# Tuning a minibinder against HypA

The target is hydrogenase maturation factor HypA from a Planctomycetales bacterium: MHELSIATRVVEIAAEAARDANATKVTAITLRIGVLSAVQEGALQWAFRVAAEGSLLEGAVLRVVQVPLTIFCSVCGETVEPVSVQELACPCCGALSGDVRTGQEMEVDTLTIVDDTDEA

The starting design is an 85-residue minibinder: SPLRGLTIPQKRDVAAVHLRALARESVEGGVDRVEDAMPAANRLIARMLREFGITDPGLAAQLAGEFTDVFKFLFNKFLAEKRAQ

Modelled complex:
């Protein structure tokens, strides 16, 4: 399951970052997921709940930010959104481009944590 | 009535409860290889898909794959926890 592999890696990264920040709990996490990852959000949300069990992220809200596909068109000198993910062509001039600028992300963007000072 | 009326997200959450219970029971019962736990996992998955009323072959294959992967993840997690004791 593609989404479970992503969720497992994300929980490992985020739990380590939260421990390094001396967090007692993570309440929210934001992921940047590029459209080329072909992630189904419902499956990712479920996989995240499973992977987070017993970790600092258990019960945390997962927010998914979908990052659109963009390419650099050398003919137009602009970063553009191609018409489709199947054909990486500039919508203005039709030139094909392999210079992908966004759409491949799989990143933890932010964590919302609780530390000892919030419990006083 | 039966689980047929649940949404797909709800069916996944129900499945996770049963997959977790079986993975834990298997490890606590001395199973130490996921391959040896798979016959019971496959029977549980087939039963859940039937009780969920999943008749579309594409959706059944997708959910069976998801449930299998979650079972293996939980089994290996509980096995690692047991070995760390």
């Amino acid at each position: 399951m593609h989404e479970l592999s992503i969720a497992t890696r994300v929980v490992e990264i985020a739990a380590e970052a939260a421990r390094d920040a001396n967090a007692t709990k993570v309440t929210a996490i934001t992921l940047r997921i590029g459209v080329l990852s072909a992630v189904q959000e419902g499956a990712l949300q479920w996989a995240f709940r499973v992977a987070a069990e017993g970790s600092l992220l258990e019960g945390a809200v997962l927010r998914v930010v979908q990052v659109p596909l963009t390419i650099f068109c050398s003919v137009c000198g602009e970063t553009v959104e191609p018409v489709s993910v199947q054909e990486l062509a500039c919508p203005c001039c039709g030139a094909l481009s392999g210079d992908v600028r966004t759409g491949q992300e799989m990143e933890v963007d932010t964590l919302t944590i609780v530390d000892d000072t919030d419990e006083a | 009535s039966p689980l047929r009326g649940l949404t797909i997200p709800q069916k996944r959450d129900v499945a996770a409860v049963h997959l977790r219970a079986l993975a834990r029971e298997s490890v606590e019962g001395g199973v130490d290889r996921v391959e040896d736990a798979m016959p019971a996992a496959n029977r549980l998955i087939a039963r859940m898909l039937r009780e969920f009323g999943i008749t579309d072959p594409g959706l059944a294959a997708q959910l069976a794959g998801e449930f299998t992967d979650v079972f293996k993840f939980l089994f290996n997690k509980f096995l690692a926890e047991k070995r760390a004791q």

The site on HypA combines helical residues L4, T8, A43, W46, R49, V50 and A51 with loop residues M1, Q40 and E53. Much of it is hydrophobic, but R49 and E53 offer charges. The binder meets it with helices 1 and 3.

Every structure and every effect on binding described here comes from computation, and none has been measured. Changes always refer to binder residues. Each mutant is compared with the parent sequence, meaning the best design up to that point.

## 1. F73→N

Q: Would F73→N tighten or loosen the predicted grip on HypA?

A: Loosen it, by a lot. The binder's F73, on helix 3, lies against the target's L4, T8, V50 and A51. With asparagine there, the model cannot place the binder reliably. A short polar amide is probably a poor substitute for a broad ring on this mostly nonpolar patch.

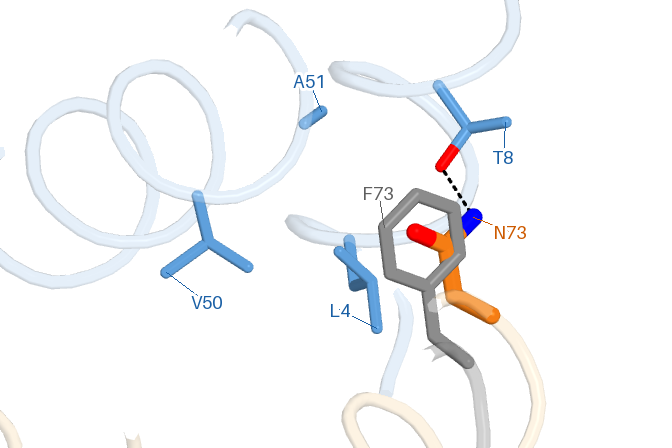
F73→N beside the target's L4, T8, V50 and A51, with the old side chain gray, the new one orange and target residues blue. These views use one predicted model apiece and draw its polar contacts as dashes; the text counts only contacts that most of the models share.

## 2. D69→W

Q: Judge the D69→W mutant: does predicted binding drop?

A: Yes, it drops steeply. On helix 3, the binder's D69 touches the target's M1 and hydrogen-bonds to its backbone. The mutant has no dependable binding mode to inspect. Tryptophan cannot accept that hydrogen bond, and it may simply be too bulky to sit beside HypA's N-terminus.

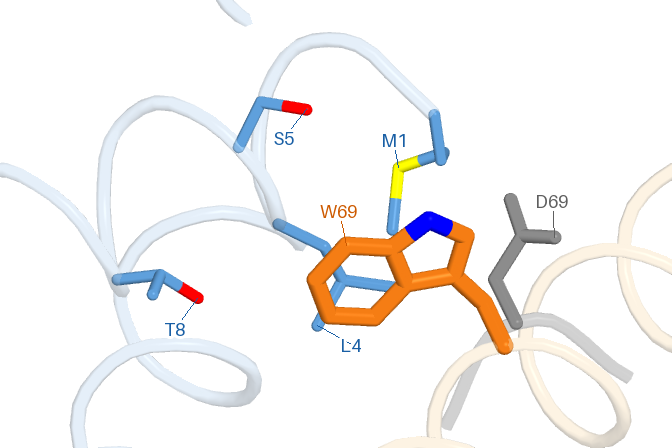
D69→W near the target's M1, L4, S5 and T8.

## 3. R12→Y/D13→I/F67→I/F73→Y

Q: Does R12→Y/D13→I/F67→I/F73→Y gain or lose predicted affinity?

A: It loses a great deal. In the parent, helix 1's R12 rests against the target's A43 and W46, and its backbone hydrogen-bonds to W46. Its neighbor D13 forms a salt bridge with the target's R49. From helix 3, F67 meets the target's W46 and F73 covers the patch around V50.

The mutant's placement is uncertain. Isoleucine cannot keep the salt bridge, but with so much altered at once, no single change can be blamed.

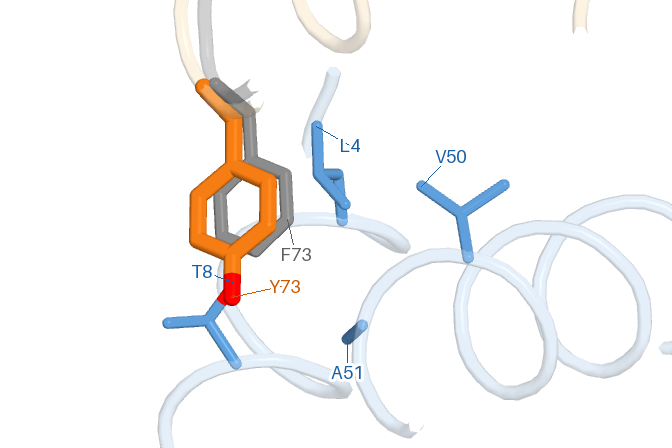
F73→Y near the target's L4, T8, V50 and A51, with the mutant laid onto the parent's pose.

## 4. E66→I

Q: True or false: would E66→I boost predicted affinity?

A: False; it falls sharply. The binder's E66, on helix 3, leans on the target's M1 and W46. Those neighbors might seem to invite a hydrophobic residue, yet isoleucine leaves the model without a convincing complex. Its branched shape may fit badly, or the position may need a polar tip.

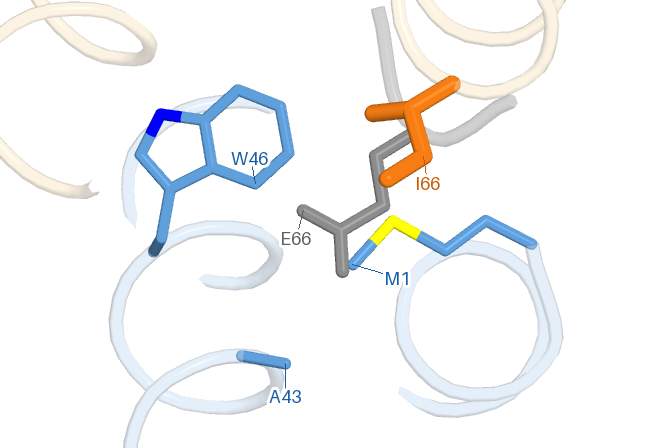
E66→I beside the target's M1, A43 and W46.

## 5. R12→M/D13→Q/F67→Q/K77→S

Q: Is R12→M/D13→Q/F67→Q/K77→S expected to tighten or loosen the grip?

A: Loosen it considerably, and no trustworthy arrangement emerges. Glutamines replace both the charge that pairs with the target's R49 and a ring that touches its W46, while methionine removes the binder's charge at 12. Serine is probably too short to mimic helix 3's K77, which hydrogen-bonds to the backbone of the target's E53. Any of these could contribute.

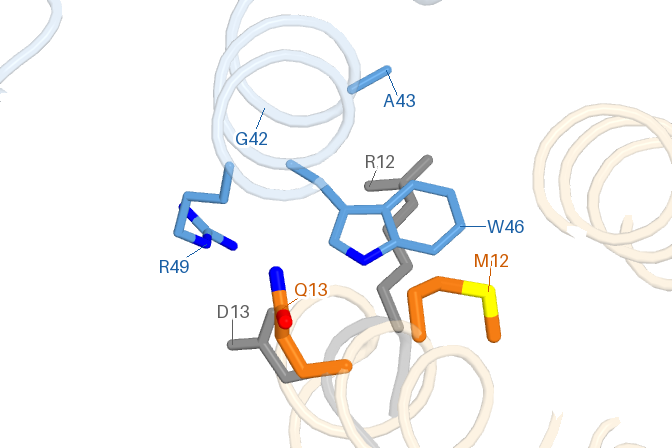
R12→M and D13→Q near the target's G42, A43, W46 and R49, with the mutant laid onto the parent's pose.

## 6. R12→A/D13→L/F67→W/K77→L

Q: Does modelled binding drop for R12→A/D13→L/F67→W/K77→L?

A: Yes, it drops a long way, and the docking becomes unreliable. Alanine removes most of the side chain that reaches the target's A43 and W46. The leucines can make neither the salt bridge to the target's R49 nor the hydrogen bond to its E53, and tryptophan adds bulk beside its W46. Again, the effects cannot be separated.

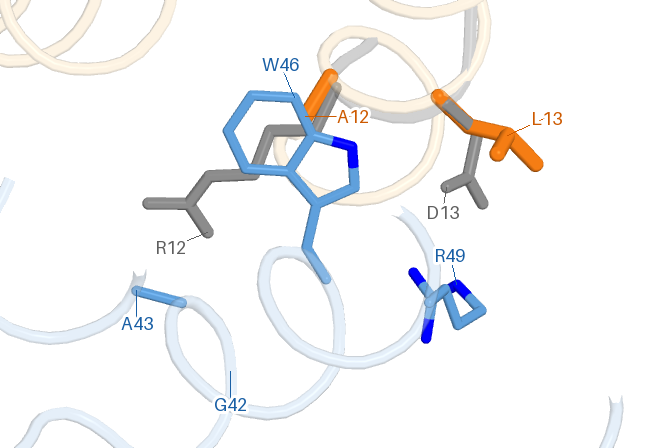
D13→L and R12→A near the target's G42, A43, W46 and R49, with the mutant laid onto the parent's pose.

## 7. G5→N

Q: Does the G5→N mutant gain or lose affinity in the model?

A: Neither; predicted affinity is about the same. Position 5 sits in a binder loop, and neither residue makes lasting contact with HypA. Asparagine can adopt some of the backbone shapes that glycine favors, which may make the swap easy to absorb. The parent keeps its glycine.

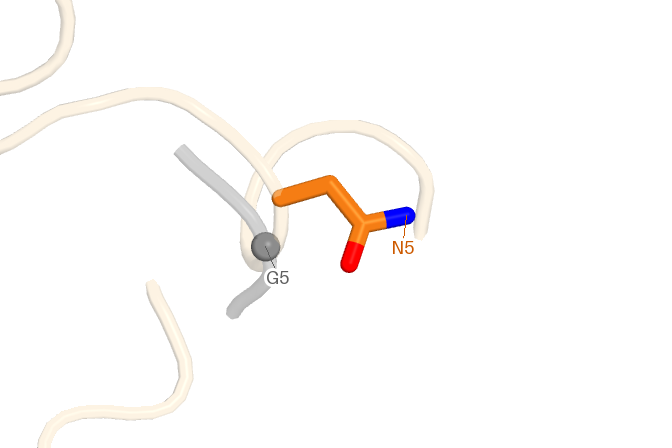
G5→N, with no target residue close enough to be drawn.

## 8. R12→K/A16→S/R20→A/D69→L

Q: True or false: would R12→K/A16→S/R20→A/D69→L raise computed affinity?

A: False; it goes far down. On helix 1, the parent's A16 touches the target's W46, and R20 forms a salt bridge with the target's E53. Serine makes the former spot polar, and alanine removes the bridging charge. Lysine keeps the charge at 12 but alters its shape, while leucine cannot hydrogen-bond to the target's M1 as D69 does. The model finds no settled fit, and the cause could be any mix of these.

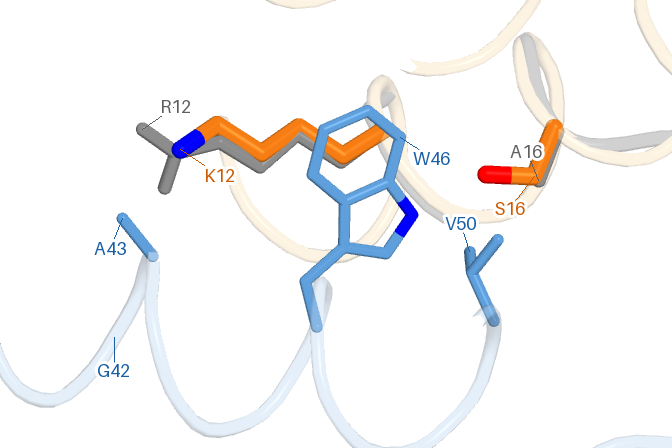
R12→K and A16→S near the target's G42, A43, W46 and V50, with the mutant laid onto the parent's pose.

## 9. D69→A

Q: Would D69→A tighten or loosen the modelled grip?

A: Tighten it. The binder's A69 still touches the target's M1, although the hydrogen bond to that residue's backbone is gone. So the bond is dispensable, and the earlier trouble with tryptophan looks more like a matter of size. Alanine also favors helices and spares the interface a partly buried charge, either of which could help. D69→A joins the parent sequence.

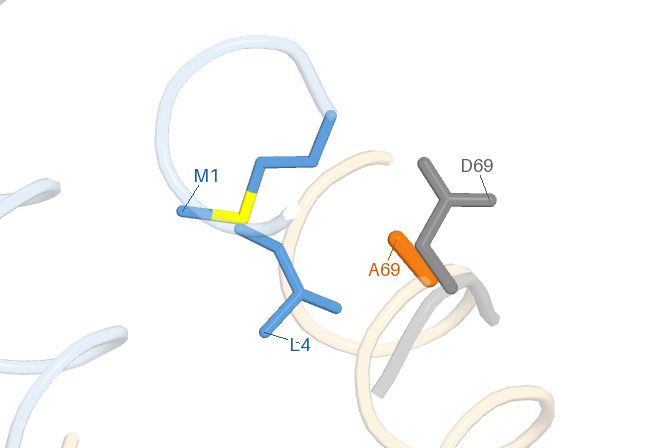
D69→A beside the target's M1 and L4.

## 10. F73→Q

Q: Judge the F73→Q mutant: does computed binding drop?

A: Yes, drastically. In the new parent, the binder's F73 covers the target's L4, V50 and A51. Glutamine reaches farther than asparagine but likewise yields no credible complex. Together, the two amides suggest that this patch needs a broad nonpolar face.

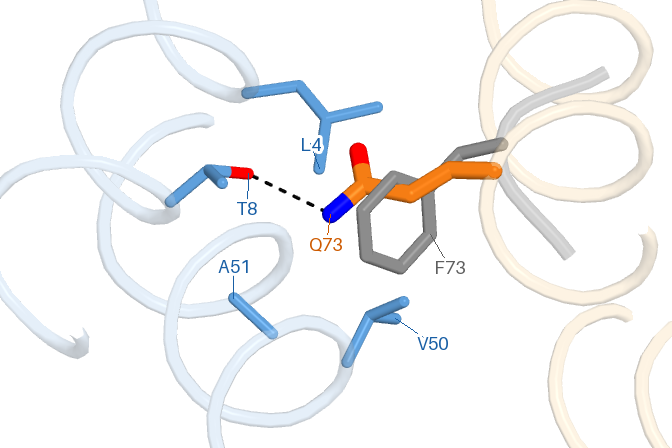
F73→Q beside the target's L4, T8, V50 and A51.

## 11. E66→Y

Q: Is the E66→Y mutant predicted to gain or lose affinity?

A: It loses heavily. The binder's E66 now makes steady contact only with the target's M1, and with tyrosine the model is unsure where the binder belongs. Like isoleucine, tyrosine removes the negative charge and adds hydrophobic bulk, either of which may be unwelcome here.

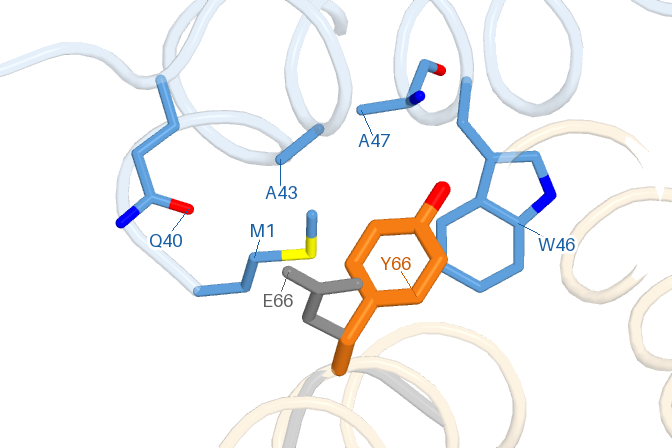
E66→Y near the target's M1, Q40, A43, W46 and A47, with the mutant laid onto the parent's pose.

## 12. R12→M

Q: True or false: would R12→M improve predicted affinity?

A: False; it goes down markedly. The binder's M12 keeps both the backbone hydrogen bond and the packing with the target's W46, but loses touch with A43. Elsewhere, the binder's R20 gains packing against the target's E53, evidently without making up the difference. Arginine's reach or charge seems to matter, although so small a shift in contacts may not explain so large a loss.

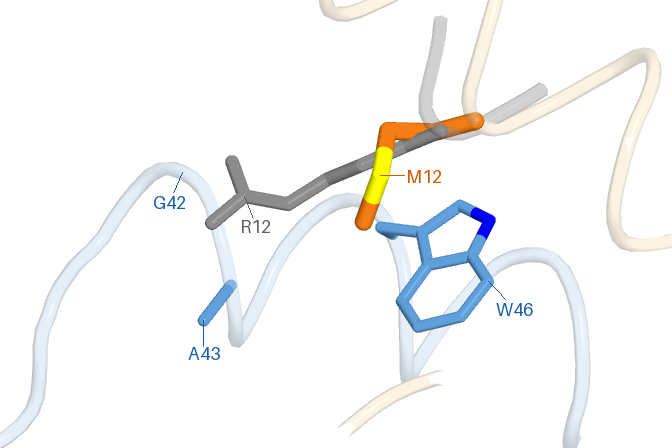
R12→M beside the target's G42, A43 and W46.

## 13. E66→D

Q: Would E66→D tighten or loosen the computed grip?

A: Tighten it. The binder's D66 touches the target's M1 just as glutamate does, so the contacts alone do not explain the gain. Aspartate keeps the charge on a shorter side chain. Set beside isoleucine and tyrosine, this suggests that a compact acid suits the position. E66→D is carried forward.

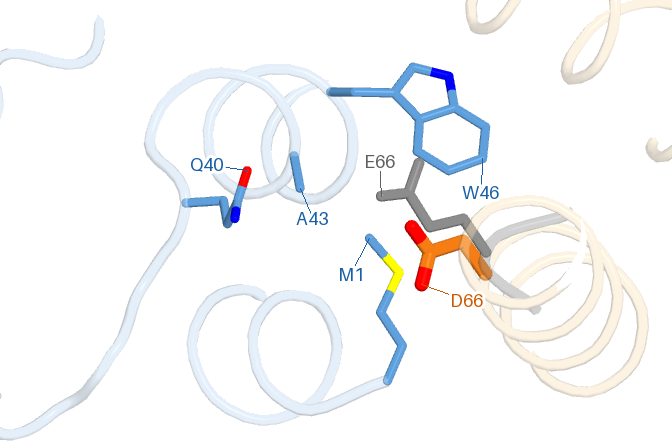
E66→D beside the target's M1, Q40, A43 and W46.

## 14. D13→Y

Q: Does predicted binding drop for the D13→Y mutant?

A: Yes, it drops substantially. The binder's Y13 still lies against the target's R49, but the salt bridge is lost. Aromatic rings often pair well with arginine, yet here that appears to be a poor trade for an opposite charge.

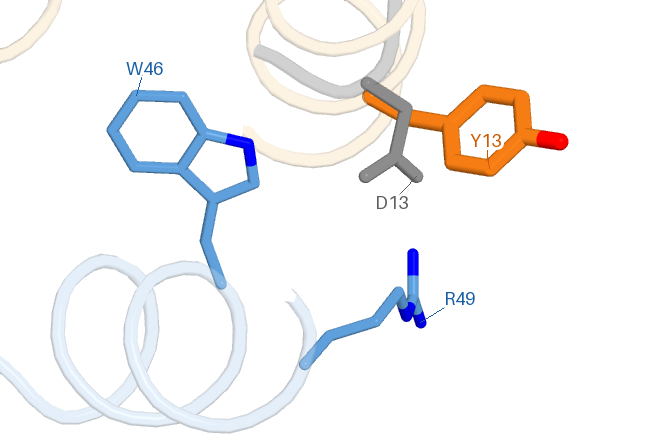
D13→Y beside the target's W46 and R49.

## 15. A21→E/R50→D/G58→D/F73→Y

Q: Does A21→E/R50→D/G58→D/F73→Y gain or lose modelled affinity?

A: It gains. The binder's Y73 covers the target's L4, V50 and A51, as phenylalanine does. Binder positions 21, 50 and 58, on helices 1, 2 and 3 respectively, have no steady contact with HypA before or after.

The added negative charge might act indirectly, or tyrosine might fit better, but no mutant isolates either effect. Tyrosine is at least tolerated here, which suggests that mutant 3 suffers from its other changes. All four changes enter the parent sequence.

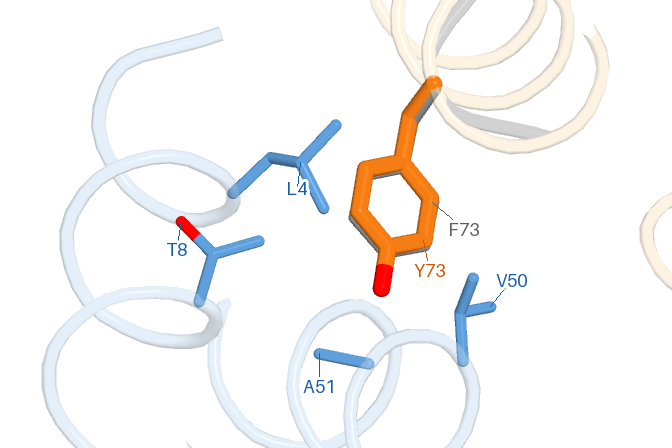
F73→Y beside the target's L4, T8, V50 and A51.

## 16. F67→H

Q: True or false: would F67→H boost expected affinity?

A: False; it goes down. The binder's H67 still touches the target's W46, but its smaller, more polar ring is probably a weaker partner for tryptophan. The parent keeps F67.

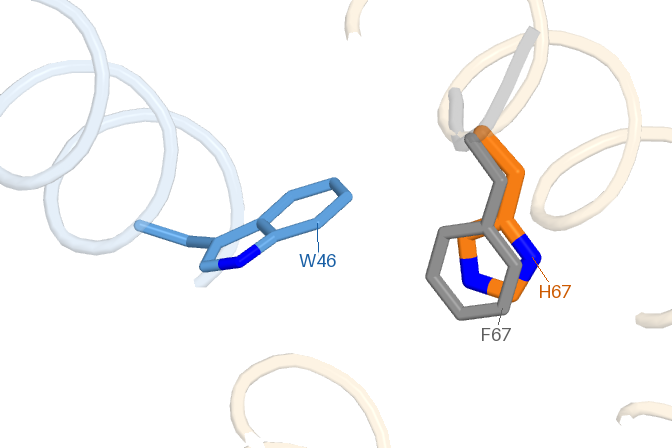
F67→H beside the target's W46.

## The resulting design

The best design overall is mutant 15: SPLRGLTIPQKRDVAAVHLRELARESVEGGVDRVEDAMPAANRLIARMLDEFGITDPDLAAQLAGDFTAVFKYLFNKFLAEKRAQ

It carries A21→E/R50→D/G58→D/E66→D/D69→A/F73→Y and is predicted to bind far better than the start. Its interface is modelled with confidence and includes a hydrogen bond, absent at the start, between the binder's Q62 and the target's Q40.

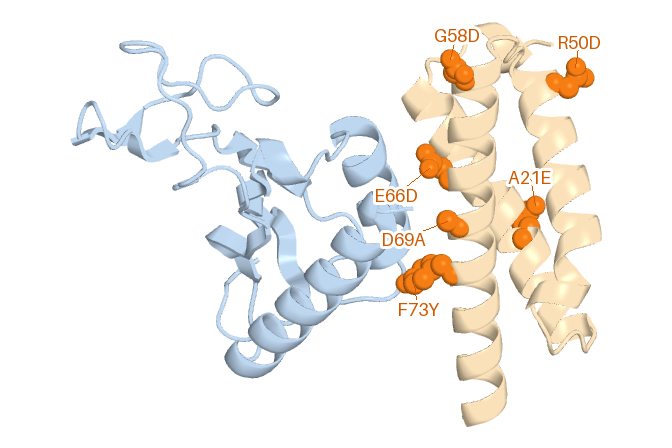
The whole final complex, with HypA pale blue, the binder pale orange and side chains that differ from the start as orange spheres.

## What HypA wants from a binder

The predictions favor a close fit around the target's W46, supplied by the binder's R12, A16, F67 and V70. Arginine beats methionine at 12, and phenylalanine beats histidine at 67. Over the target's L4, V50 and A51, they favor an aromatic ring at binder position 73, either phenylalanine or tyrosine. The binder's V70 and L74 add cover on the target's V50, though neither is varied here.

Beside the target's M1, the predictions favor compact side chains: aspartate at binder position 66 and alanine at 69. They also favor keeping the binder's D13 paired with the target's R49. The binder's R20 and K77 engage the target's E53 and look worth keeping, but are only changed in combinations.

The choices to avoid, on these predictions, are amides at 73, hydrophobic bulk at 66, tryptophan at 69, and giving up the charged residues at 12 and 13.